# Substitutions in a minibinder against methanesulfonate monooxygenase

The target is the methanesulfonate monooxygenase small subunit from Pseudomonadota.

Target sequence: MQNETAIRDLIARTCLALDGNDYPAYLKLCATDFRYRITAYSPEIRKDMNWLEKDRKGMKDLLDLLPKQNMDRTPLTRHFSLFLVEPASGEGCVKVTSALQLFRTERQGGDTSLVAVGKYIDEIRVDAEGAAELVDREVRLDTRMLGKGYHVPF

Starting binder: GEVTIDDLEKYAEQMRNAEDPFQAEMYFNAFKQFLENSPLSEEEKKALLEKAEKLYKEVLARQ

Structures and binding changes are computed, not measured, and reflect how a prediction model assesses each variant's interface.

## A30I + Q33E

A30I + Q33E leaves predicted binding about the same, so the starting design remains the incumbent. In binder helix 2, I30 keeps alanine's contact with target M49 and also reaches W51. E33 gives up glutamine's packing against target N50 and its hydrogen bond to that residue's backbone, but forms a salt bridge with K47. The new interactions may offset those lost.

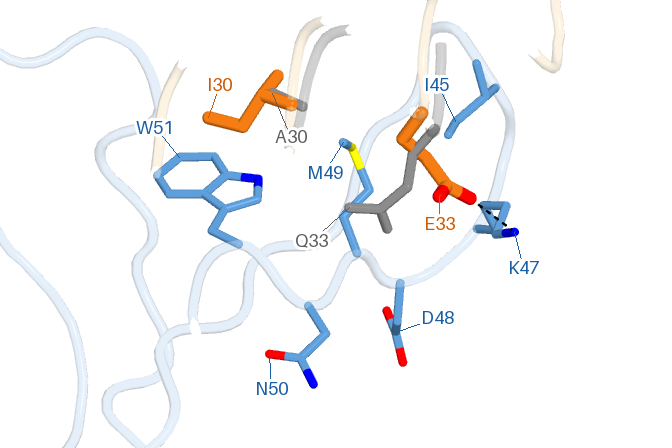
A30I and Q33E near target K47, M49, N50 and W51, with old side chains gray, new ones orange and target residues blue. Throughout, dashed lines are the polar contacts of just the one model drawn; some don't hold up in repeat predictions, and the text doesn't count them.

## D20S + F22M

D20S + F22M gives a predicted gain and becomes the incumbent. Binder loop residue 20 switches from target L66 to H151. In helix 2, M22 keeps phenylalanine's contacts with target L52, L62, V152 and P153 and adds H151. Flexible methionine may fit this largely hydrophobic patch better than a rigid ring, although either substitution could be responsible.

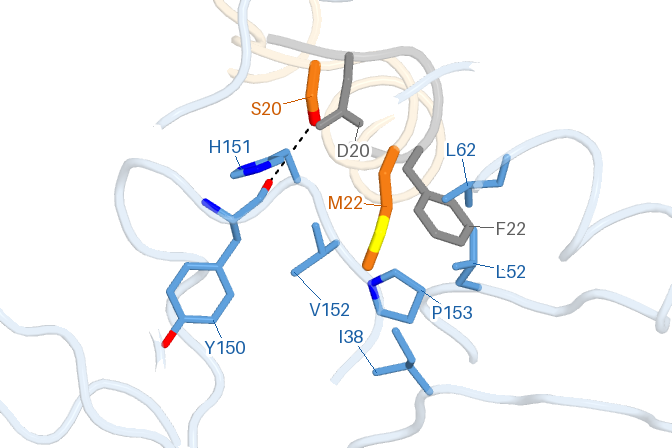
D20S and F22M beside target L52, L62, H151, V152 and P153.

## G1T + M22R

A predicted loss follows G1T + M22R, and the incumbent stands. R22 retains target L62 and V152 and picks up L66, but leaves L52, H151 and P153. At the binder's N-terminus, T1 hydrogen-bonds to target P43, E44 and R46, which glycine only grazes. The cost of placing a charge in a hydrophobic patch probably outweighs those bonds.

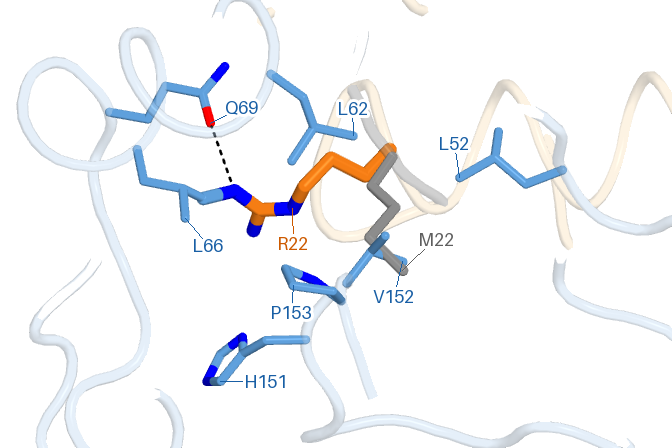
M22R among target L52, L62, L66, H151 and V152.

## M26W + Y27M

M26W + Y27M brings a large predicted loss and is dropped. Midway along helix 2, W26 keeps methionine's contacts with target I38, W51 and L146, loses L52, and extends to L141, Y150 and F154. M27 still touches target L146 but lacks tyrosine's hydrogen bond to its backbone. The bulky indole may shift the helix, or the missing bond may matter; the pairing cannot separate these explanations.

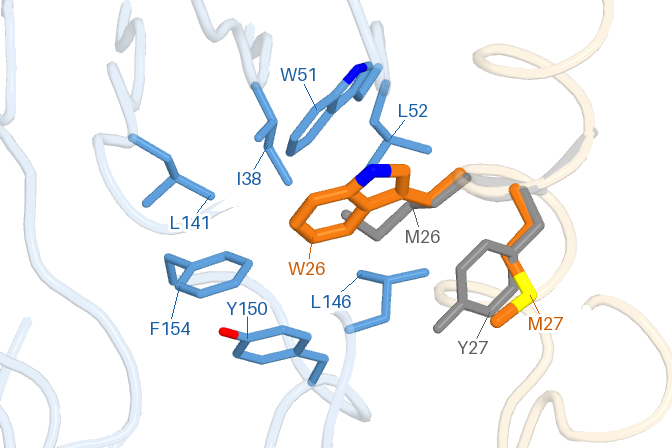
M26W and Y27M with target I38, W51, L52, L146 and Y150.

## Q23E + Q33N

For Q23E + Q33N the result is a predicted loss, so both helix 2 glutamines stay. E23 still rests against target Y150, but its carboxylate cannot donate glutamine's hydrogen bond to the backbone there. N33 keeps target M49 while losing both packing and hydrogen bonding with N50. Asparagine offers the same amide on a shorter side chain, which suggests insufficient reach.

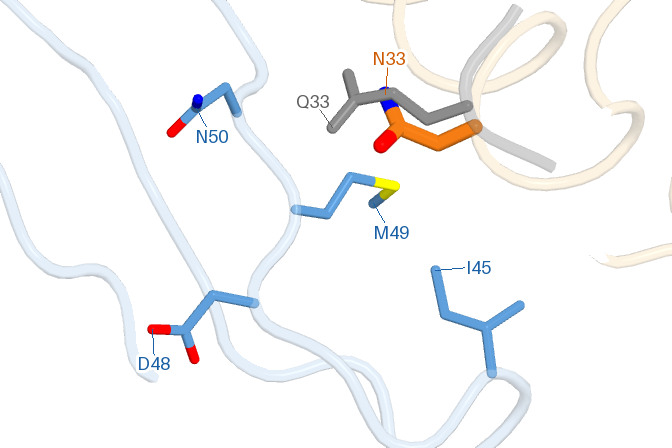
Q33N next to target M49 and N50.

## Y11M + Q63L

Y11M + Q63L takes over as the incumbent with a predicted gain. In helix 1, Y11 lies against target W51, whereas M11 has no consistent partner on the target. At the binder's C-terminus, L63 likewise gives up glutamine's faint contact with target Q69. The contacts do not explain this gain.

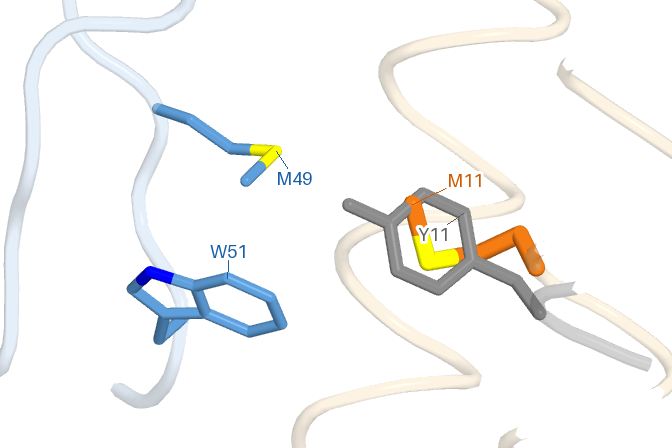
Y11M near target M49 and W51.

## G1W + F34A

With G1W + F34A the predicted loss is large, and neither substitution is kept. F34 in helix 2 covers target E44, I45 and M49, while alanine only brushes I45. The terminal W1 finds no lasting contact in return. Removing the ring probably leaves this surface poorly packed, although the variant does not isolate that effect.

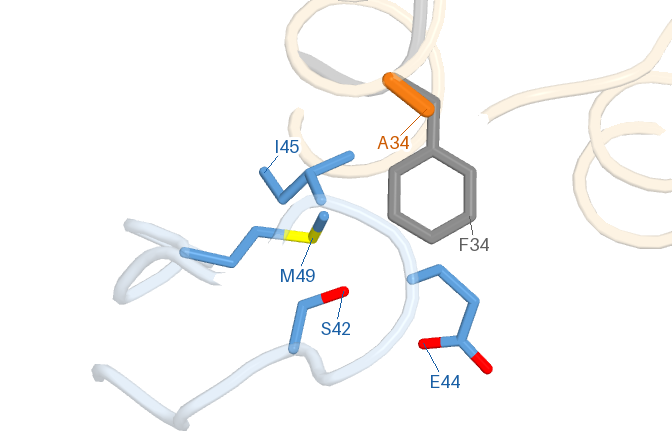
F34A facing target E44, I45 and M49.

## E2V + E25R

E2V + E25R produces a predicted loss, leaving the incumbent in place. Binder loop residue 2 stays at the fringe of target E44 either way. In helix 2, R25 preserves contact with target L52 but loses glutamate's salt bridge to K54. Replacing a complementary charge with a like charge is the likely cost.

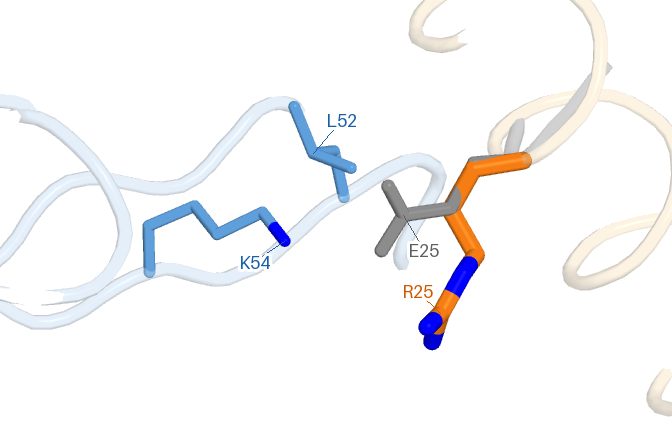
E25R beside target L52 and K54.

## D7S + Q33R

D7S + Q33R is set aside after a predicted loss. S7 in helix 1 loses a marginal contact with target E44. R33 keeps target M49, adds I45 and hydrogen-bonds to the backbone of D48 instead of N50. The longer side chain finds new partners, but they appear not to replace glutamine's hold on the strand.

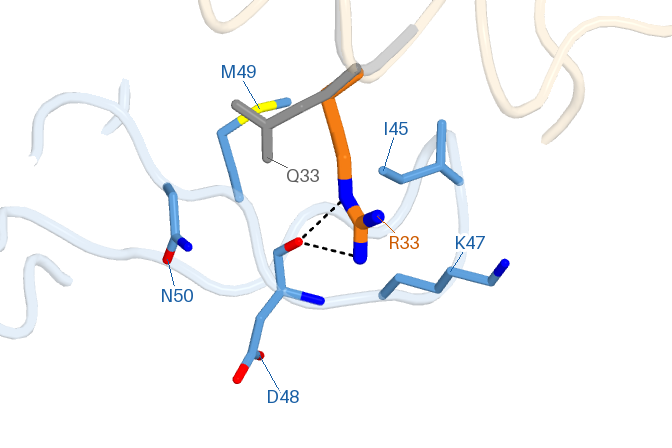
Q33R with target I45, D48, M49 and N50.

## V3I + E25R

V3I + E25R shows a predicted loss and is not carried forward. In the binder's N-terminal loop, I3 settles against target E44 and I45, which valine hardly reaches. R25 again lacks the salt bridge to target K54. Seeing a loss with a different companion substitution strengthens the case for an acidic residue at binder position 25.

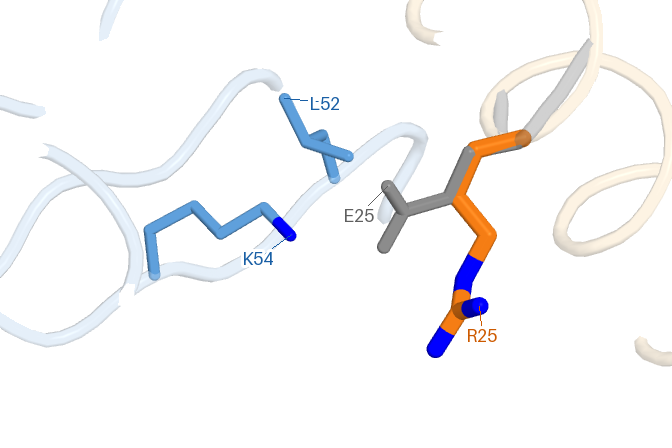
E25R and the neighbouring target residues L52 and K54.

## M26Y + F34Y

The incumbent holds against M26Y + F34Y, which gives a predicted loss. Y26 trades target L52 for R144, hydrogen-bonding to its backbone. Y34 keeps phenylalanine's packing and adds hydrogen bonds to target S42, E44 and R144. Meanwhile, binder A30 and Q33 lose their packing against target M49 and N50, respectively. The tyrosines may nudge helix 2 off the strand, or their bonds may not repay the cost of removing water from the hydroxyls.

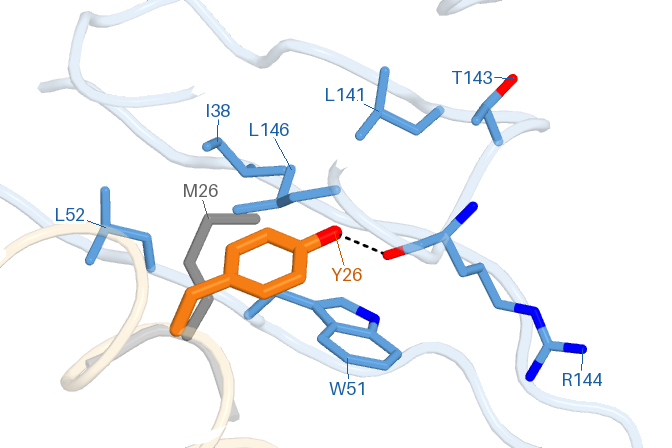
M26Y among target I38, W51, L52, R144 and L146.

## Q33N + L63Q

A large predicted loss rules out Q33N + L63Q. N33 again keeps target M49 but loses N50, including the backbone hydrogen bond. Restoring the binder's terminal glutamine recovers only a glancing contact with target Q69. The shortened side chain at position 33 is the clearer suspect, though the reversion may contribute.

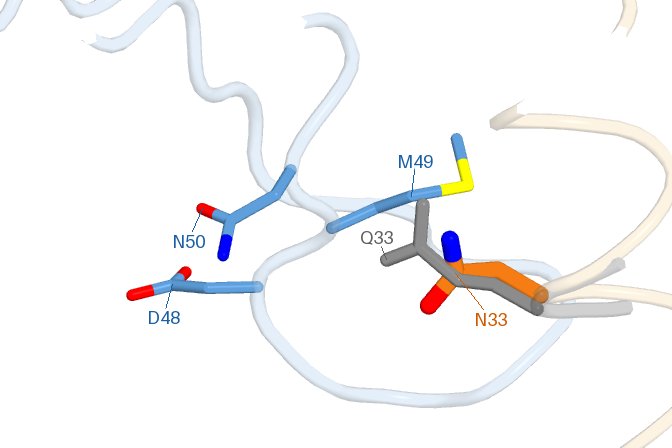
Q33N alongside target D48, M49 and N50.

## Q33N + L63F

Q33N + L63F also incurs a large predicted loss, and the incumbent is unchanged. F63 scarcely meets target Q69, N33 lets go of target N50, and binder M22 loses target H151. Every variant containing Q33N fares worse, which points to glutamine's extra length as useful here.

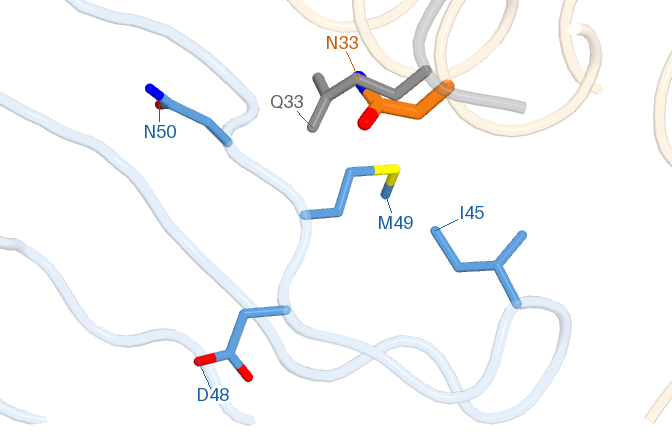
Q33N near target I45, M49 and N50.

## P21S + A30G

P21S + A30G yields a predicted gain, and both substitutions enter the incumbent. At the start of helix 2, proline only skims target Q69, whereas S21 hydrogen-bonds to it through both backbone and side chain. Serine supplies a hydroxyl and a backbone NH that proline lacks. Binder S20 also gains a bond to the backbone of target H151. G30 largely surrenders alanine's packing against target M49 and W51, so the new polar contacts seem the likelier cause, though neither substitution is tested alone.

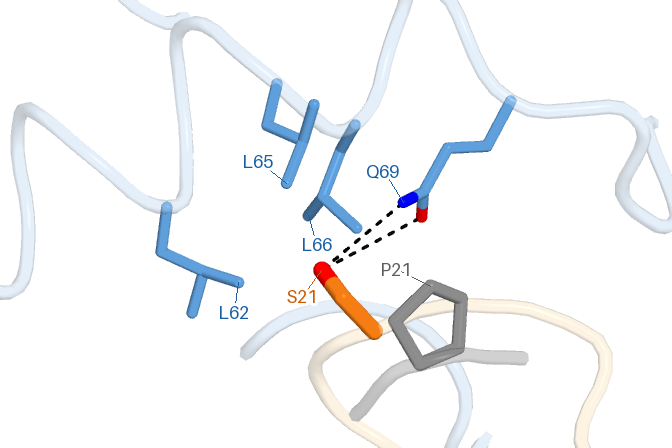
P21S beside target L65, L66 and Q69.

## D7T + Q23Y

Predicted binding is essentially level for D7T + Q23Y, so the incumbent stays. T7 removes a negative charge near target E44. Y23 spreads beyond glutamine's contact with target H151 to L146, Y150 and V152, and bonds to the V152 backbone. Binder M22 loses target H151, which may offset some benefit, but the contacts do not clearly explain the flat result.

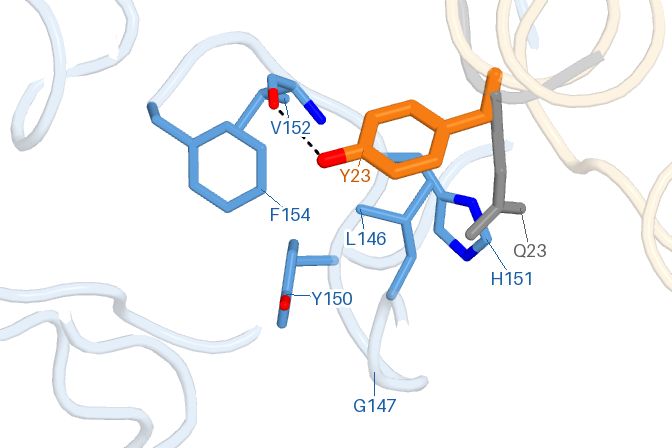
Q23Y with target L146, Y150, H151 and V152.

## G1V + M26R

G1V + M26R leads to a predicted loss and is discarded. V1 touches target P43 and E44 but loses the hydrogen bond from glycine's backbone to target R46. R26 keeps target L52 and bonds to the Y150 backbone, while abandoning I38, W51 and L146. A charged group probably suits that hydrophobic cluster poorly.

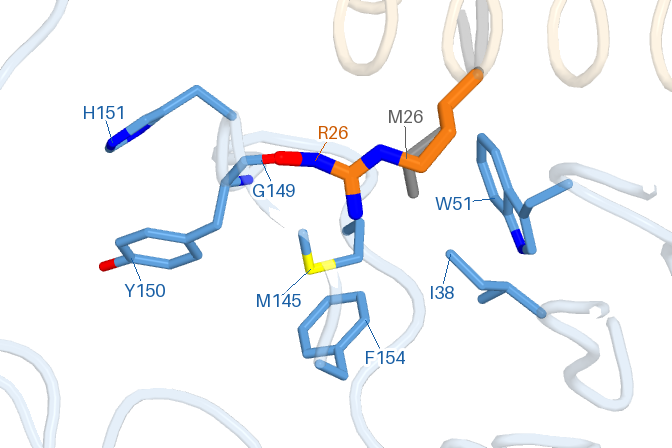
M26R near target I38, W51 and Y150.

## The final design

The best design carries Y11M + D20S + S21 in place of P21, together with F22M + A30G + Q63L. It shows a large predicted gain over the start, and its interface is modelled with confidence.

Final binder: GEVTIDDLEKMAEQMRNAESSMQAEMYFNGFKQFLENSPLSEEEKKALLEKAEKLYKEVLARL

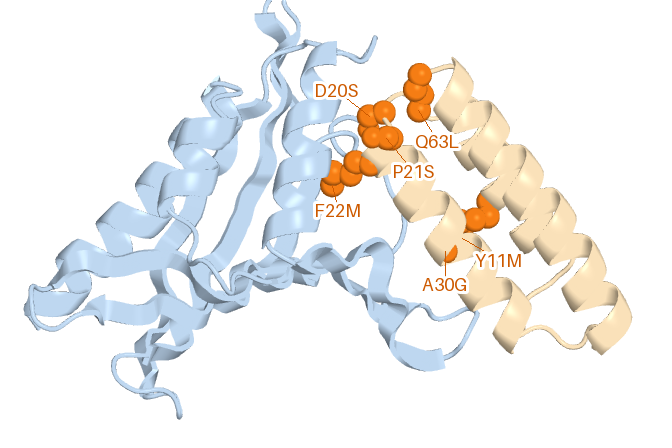
The final complex, with the target pale blue, the binder pale orange and side chains that differ from the start shown as orange spheres.

## What this target wants

The predictions favor an interface carried by binder helix 2, although paired substitutions make each positional preference an inference. Methionines at 22 and 26 suit the hydrophobic surface around target L52, and phenylalanine at 34 covers target E44, I45 and M49. Around this core, they favor well-placed polar groups: serines at 20 and 21 for target H151 and Q69, glutamate at 25 for target K54, and glutamine at 33 for the backbone of target N50. Glutamate at 33 is tolerated alongside A30I.

In the binder, the predictions argue against arginine at 22, 25, 26 or 33, large aromatic rings at 26, and shortened side chains at 33 or 34. Extra contacts generally bring no predicted gain when they displace these interactions.